# Shaping a Minibinder Against Glutamyl-tRNA Amidotransferase

The target is a bacterial glutamyl-tRNA amidotransferase, or possibly one domain of it, and the binder is an 82-residue miniprotein.

Target sequence: MGAYLYLPPGAHGASLSRMLIDQLKARMFDAIRERRDVEKEILRVAIGEITTDATRPGRKGSDEEAIAVVRRLLKSIEDSLAMTVTDQARERLDEERRVLLSVLPPALGEDQVVEALTPVADAVRSASGDGPAMGIAMKHLKASGLTVDGKVVAAAVRRVRG

Starting design: MKKIKLSKKEFIELAKELGFDKEYSAEEINKLYKAFDNQDSDFLELLKIAIEKYLTASEEDKEDRFNVLRYAFRRAAYTHIQ

The site lies across target helices. It offers acidic Glu49, Asp79 and Glu96, basic Arg44, Lys75 and Arg92, and nonpolar Val45, Leu73, Ile77, Met83 and Leu93. The binder meets it mainly through its third and fourth helices.

All structures and changes in binding described here are computed, not measured. Each round alters the current lead, initially the starting design.

## Round 1: Glutamate 13 to lysine, arginine 70 to lysine

Binder Arg70 forms a salt bridge with target Glu49, while Glu13 has no lasting contact. The variant is predicted to bind more weakly and is dropped. Lys70 keeps the bridge, but binder Arg74 leaves target Gly48, so preserving that charge pair may not be enough.

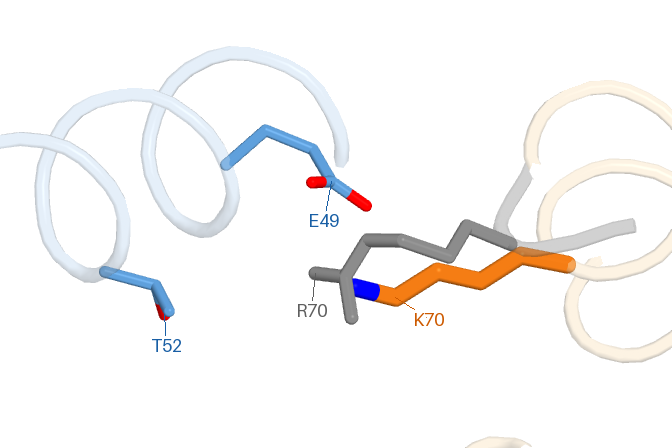
Arginine 70 to lysine, with the old side chain gray, the new one orange, and target Glu49 and Thr52 blue. Dashes in these pictures mark polar contacts in a single prediction; only those that persist from model to model count as bonds in the text.

## Round 2: Lysine 53 to leucine, arginine 70 to tyrosine

Binder Lys53 rests against target Met83, and Arg70 pairs with target Glu49. The result is a large predicted loss, with no reliable model of the complex. Tyrosine cannot supply the salt bridge, a plausible cause, though either substitution could be responsible.

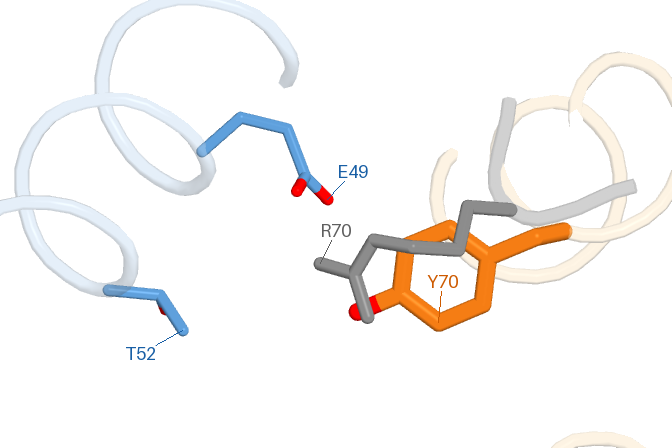
Arginine 70 to tyrosine, beside target Glu49 and Thr52.

## Round 3: Asparagine 67 to glutamine, arginine 74 to lysine

Binder Asn67 touches target Arg72, while Arg74 lies over target Val45 and Gly48 and pairs with Glu49. Predicted affinity falls. The new residues keep these contacts except Gly48, and binder Glu23 loses its hydrogen bond to target Thr52. Contacts gained along helix 3 do not compensate, and arginine's flat guanidinium may fit this surface better.

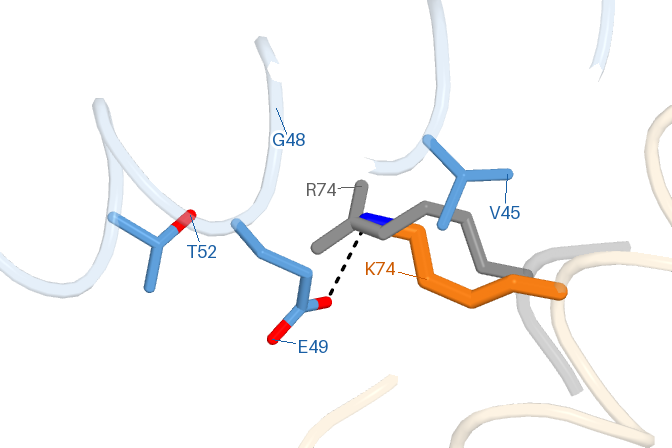
Arginine 74 to lysine, with target Val45, Gly48, Glu49 and Thr52.

## Round 4: Aspartate 64 to glutamate, tyrosine 71 to asparagine

Binder Asp64 pairs with target Lys75. Tyr71 nestles among target Leu73, Ile77 and Leu93 and hydrogen-bonds to Glu96. This variant is expected to be a much weaker binder, and its placement is uncertain. Asparagine is probably too short and polar to replace the ring, although its effect is not isolated.

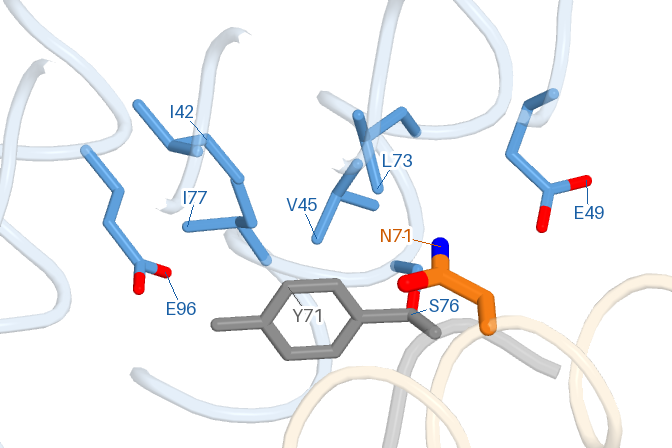
Tyrosine 71 to asparagine, near target Leu73, Ile77 and Glu96.

## Round 5: Aspartate 42 to leucine, phenylalanine 43 to aspartate

On binder helix 3, Asp42 touches target Ala89 and Phe43 leans on target Arg92. The pair is predicted to be advantageous, and the variant becomes the current lead. Leu42 covers target Gln88 and Ala89, Asp43 forms a salt bridge with Arg92, and binder Arg74 gains a hydrogen bond to target Thr52. Moving the acid along by one position seems to give both side chains suitable partners.

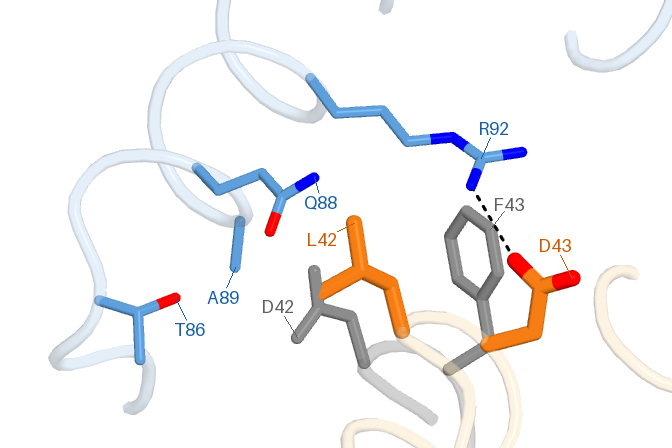
Aspartate 42 to leucine and phenylalanine 43 to aspartate, with target Gln88, Ala89 and Arg92.

## Round 6: Valine 68 to asparagine, tyrosine 78 to arginine

Binder Val68 sits against target Ser76, Asp79 and Met83, and Tyr78 against target Arg44. Predicted affinity falls sharply. Asn68 retains only Ser76, now with a hydrogen bond. Arg78 pairs with target Glu41 but brings positive charge beside Arg44. Lost packing and repulsion may outweigh the new polar bonds.

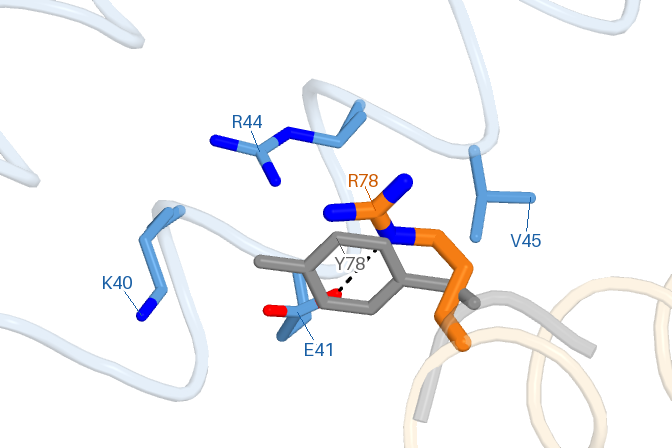
Tyrosine 78 to arginine, near target Glu41 and Arg44.

## Round 7: Glutamate 23 to aspartate, valine 68 to serine

From a binder loop, Glu23 hydrogen-bonds to target Thr52, while Val68 spans target Ser76, Asp79 and Met83. The substitutions bring a predicted loss. Asp23 apparently falls short of the target, Ser68 only hydrogen-bonds to Ser76, and binder Asp64 loses its salt bridge. Again, a polar group seems a poor exchange for valine's packing.

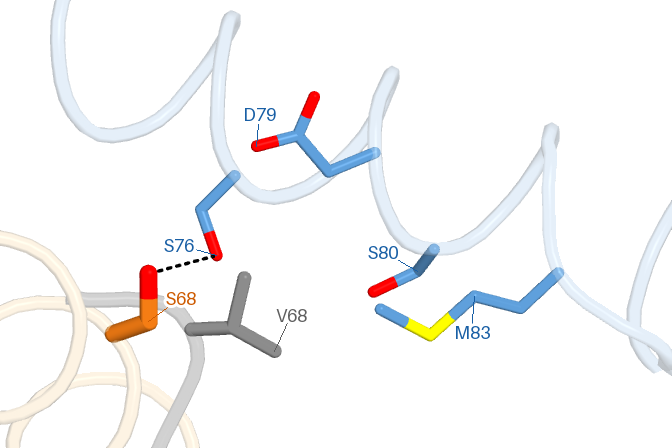
Valine 68 to serine, with target Ser76, Asp79 and Met83.

## Round 8: Aspartate 64 to arginine, arginine 75 to glutamine

Binder Asp64 pairs with target Lys75, close to acidic Asp79. Binder Arg75 pairs with target Glu96 and lies against Arg92. The combination is predicted to be severely damaging, and no dependable arrangement emerges. Giving up both salt bridges is the likely cost.

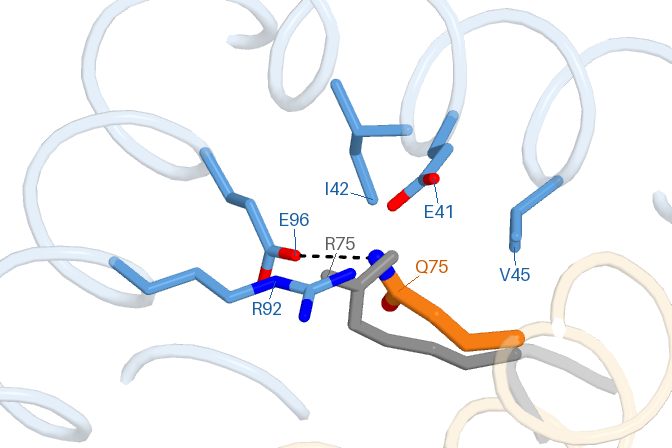
Arginine 75 to glutamine, near target Arg92 and Glu96.

## Round 9: Arginine 75 to asparagine, tyrosine 78 to histidine

Binder Arg75 bridges to target Glu96, and Tyr78 rests on target Arg44. The variant is predicted to bind far more weakly, and its contacts cannot be assigned. As in round 8, position 75 loses its charge, which suggests that the bridge matters without isolating it.

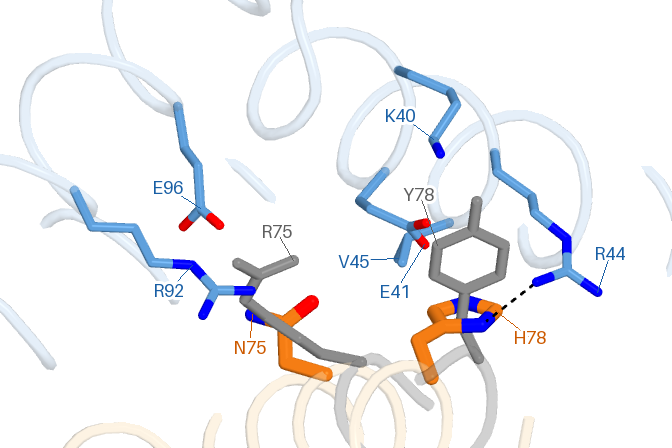
Arginine 75 to asparagine and tyrosine 78 to histidine, with target Arg44, Arg92 and Glu96.

## Round 10: Aspartate 64 to glutamine, valine 68 to tyrosine

Binder Asp64 engages target Lys75, and Val68, a helical turn away, touches target Ser76, Asp79 and Met83. A large predicted loss follows. Gln64 touches Asp79 but forms no salt bridge, while Tyr68 meets target Ser76 and Ser80. Binder Tyr71 leaves target Leu93 and Ser76 for Ile42 and Val45, perhaps displaced by its bulky new neighbor.

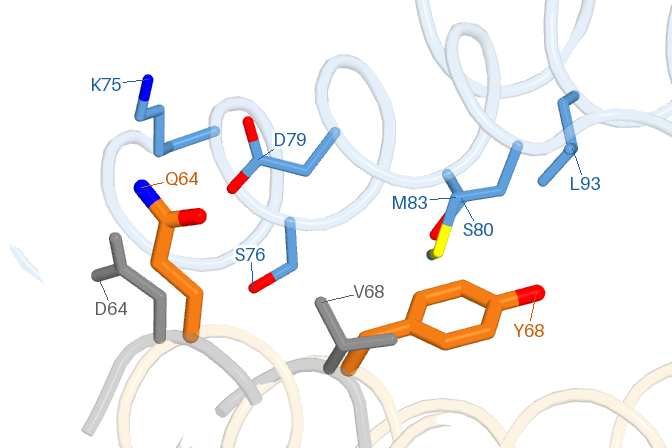
Aspartate 64 to glutamine and valine 68 to tyrosine, with target Lys75, Ser76, Asp79 and Ser80.

## Round 11: Leucine 46 to alanine, isoleucine 49 to arginine

Binder Leu46 grazes target Ser80 and Leu93, and Ile49 contacts target Met83. The variant is expected to be a weaker binder. Ala46 makes no lasting contact, Arg49 only brushes Met83, and binder Val68 loses that methionine too. Thinner nonpolar cover here probably contributes.

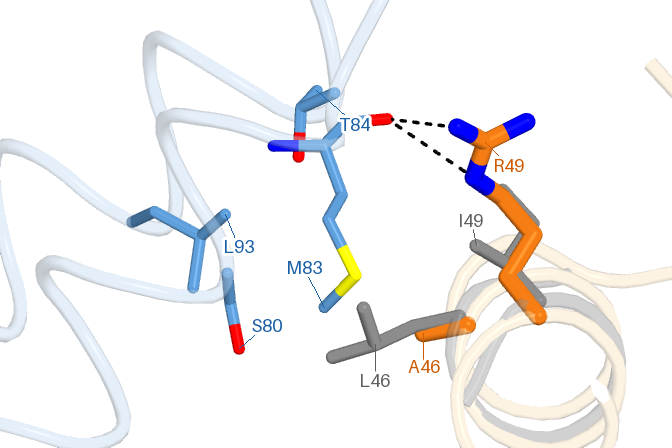
Leucine 46 to alanine and isoleucine 49 to arginine, near target Ser80, Met83 and Leu93.

## Round 12: Glutamate 23 to tyrosine, isoleucine 49 to tyrosine

Binder Glu23 hydrogen-bonds to target Thr52, and Ile49 adjoins target Met83. Predicted affinity falls steeply, leaving no trustworthy binding geometry. Either ring may be too bulky, but there are no contacts to show which.

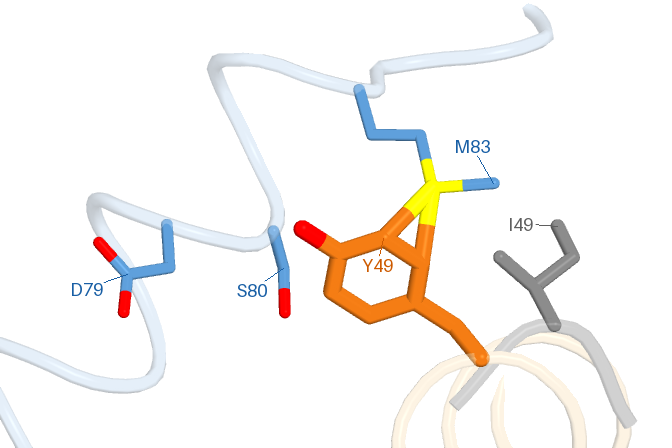
Isoleucine 49 to tyrosine, with target Asp79, Ser80 and Met83.

## Round 13: Isoleucine 49 to leucine, aspartate 61 to asparagine

Binder Ile49 touches target Met83, whereas Asp61 has no regular partner on the target. The variant is predicted to bind more tightly and becomes the current lead. Leu49 still meets Met83 and Asn61 remains unengaged, so the contacts do not explain the gain. Leucine's different branching or the removal of a negative charge could contribute.

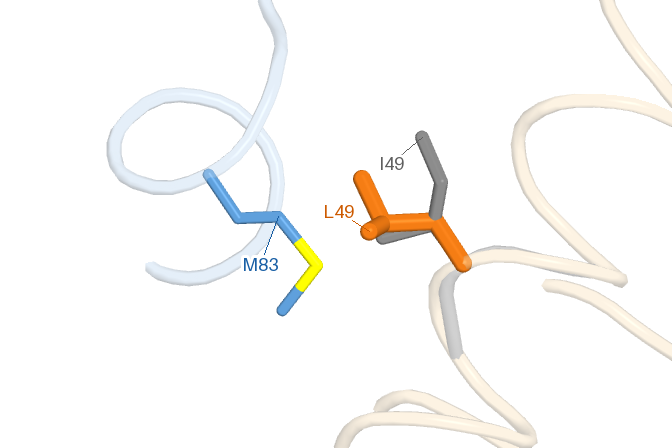
Isoleucine 49 to leucine, beside target Met83.

## Round 14: Arginine 74 to glutamate, tyrosine 78 to glutamate

Binder Arg74 covers target Val45 and Gly48 and bonds with Glu49 and Thr52. Tyr78 lies on target Arg44 and Val45, hydrogen-bonding to the Arg44 backbone. The substitutions are predicted to be highly damaging, and the binder cannot be placed reliably. Glu74 would likely repel Glu49, while Glu78 forfeits the ring's broad surface.

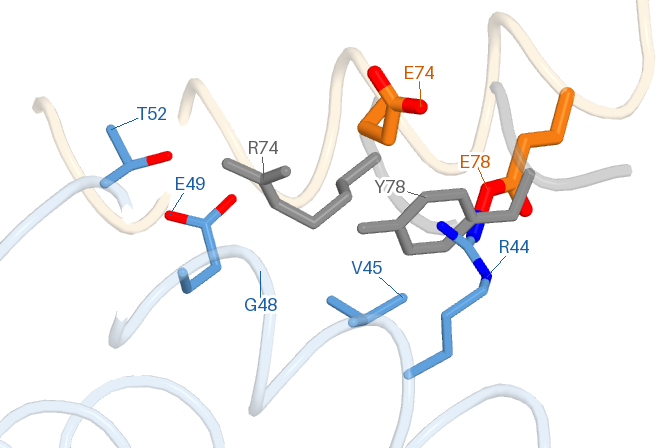
Arginine 74 and tyrosine 78 to glutamate, with target Arg44, Val45 and Glu49.

## Round 15: Tyrosine 71 to arginine, arginine 74 to lysine

Binder Tyr71 occupies the patch formed by target Leu73, Ile77 and Leu93, and Arg74 holds target Glu49 and Thr52. The predicted loss is large. The binder shifts: Arg71 pairs with target Asp79 beside Lys75, and Lys74 ends up near like-charged target Arg56. Lys74 accompanied a smaller loss in round 3, hinting that the nonpolar patch accepts arginine poorly.

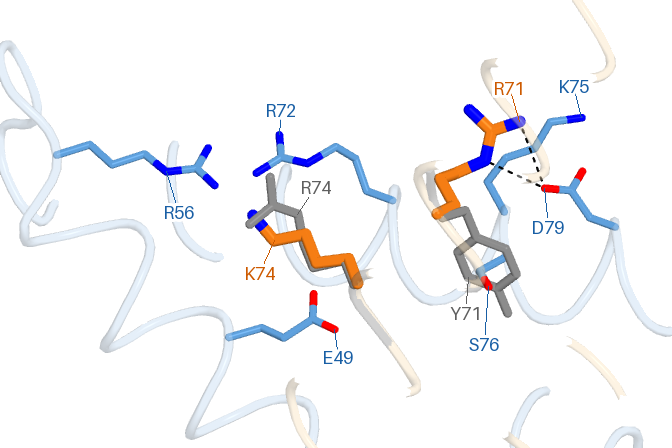
Tyrosine 71 to arginine and arginine 74 to lysine, with the old binder overlaid on the new pose, near target Arg56, Lys75 and Asp79.

## Round 16: Tyrosine 24 to phenylalanine, leucine 46 to phenylalanine

Binder Tyr24, in a loop, has no lasting target contact, and Leu46 only skims target Ser80 and Thr84. Predicted affinity rises, and both substitutions are kept. Phe46 settles against Ser80, plausibly filling a gap, though the unengaged Phe24 may help indirectly. The gain comes despite binder Asn67 losing a backbone hydrogen bond with target Ser76 and binder Arg70 approaching target Arg72.

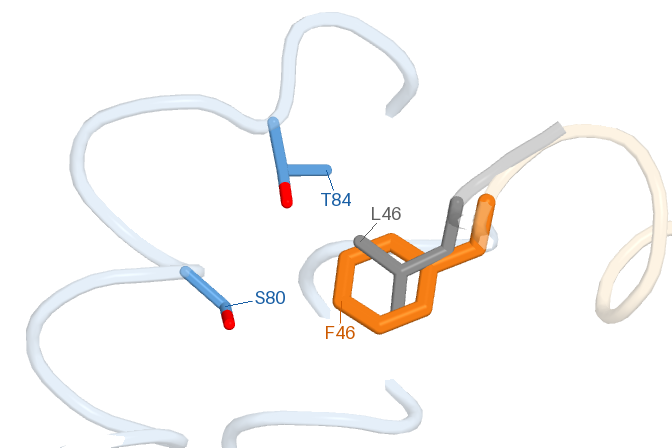
Leucine 46 to phenylalanine, beside target Ser80 and Thr84.

## What this target wants from a binder

The best design combines the substitutions of rounds 5, 13 and 16 and is predicted to bind far more tightly than the start, through a confidently modelled interface.

Final design: MKKIKLSKKEFIELAKELGFDKEFSAEEINKLYKAFDNQDSLDLEFLKLAIEKYLTASEENKEDRFNVLRYAFRRAAYTHIQ

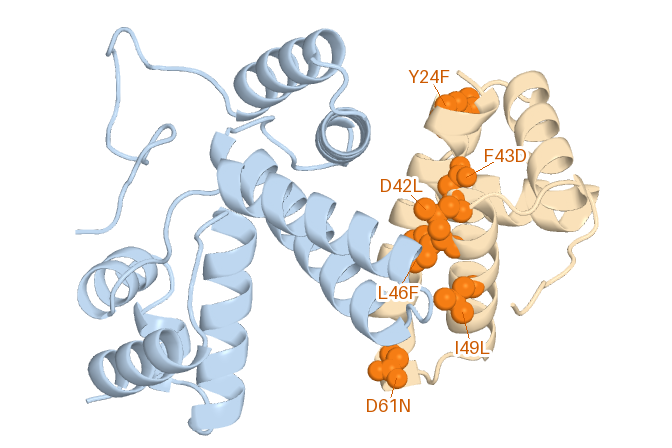
The final complex, with the target pale blue, the binder pale orange, and side chains that differ from the start as orange spheres.

The predictions favor preserving the contact face of binder helix 4. Arg70 and Arg74 pair with target Glu49, Arg75 with target Glu96, and Asp64 with target Lys75. Tyr71 offers a ring to target Leu73, Ile77 and Leu93 and a hydroxyl to Glu96, while Tyr78 covers target Arg44 and Val45. Binder position 68 appears to suit a compact nonpolar residue, and position 23 a glutamate long enough to reach target Thr52.

On binder helix 3, they favor nonpolar packing: Leu42 against target Gln88, Ala89 and Arg92, Phe46 against target Ser80, and Leu49 against target Met83. Binder Asp43 is retained, although its salt bridge is not among the final contacts.

Because the substitutions come in pairs, each positional preference is an inference. Taken together, the predictions argue against replacing the interface arginines, even with lysine, giving up the rings at 71 and 78, making position 68 polar or bulky, and putting arginine or tyrosine at 49.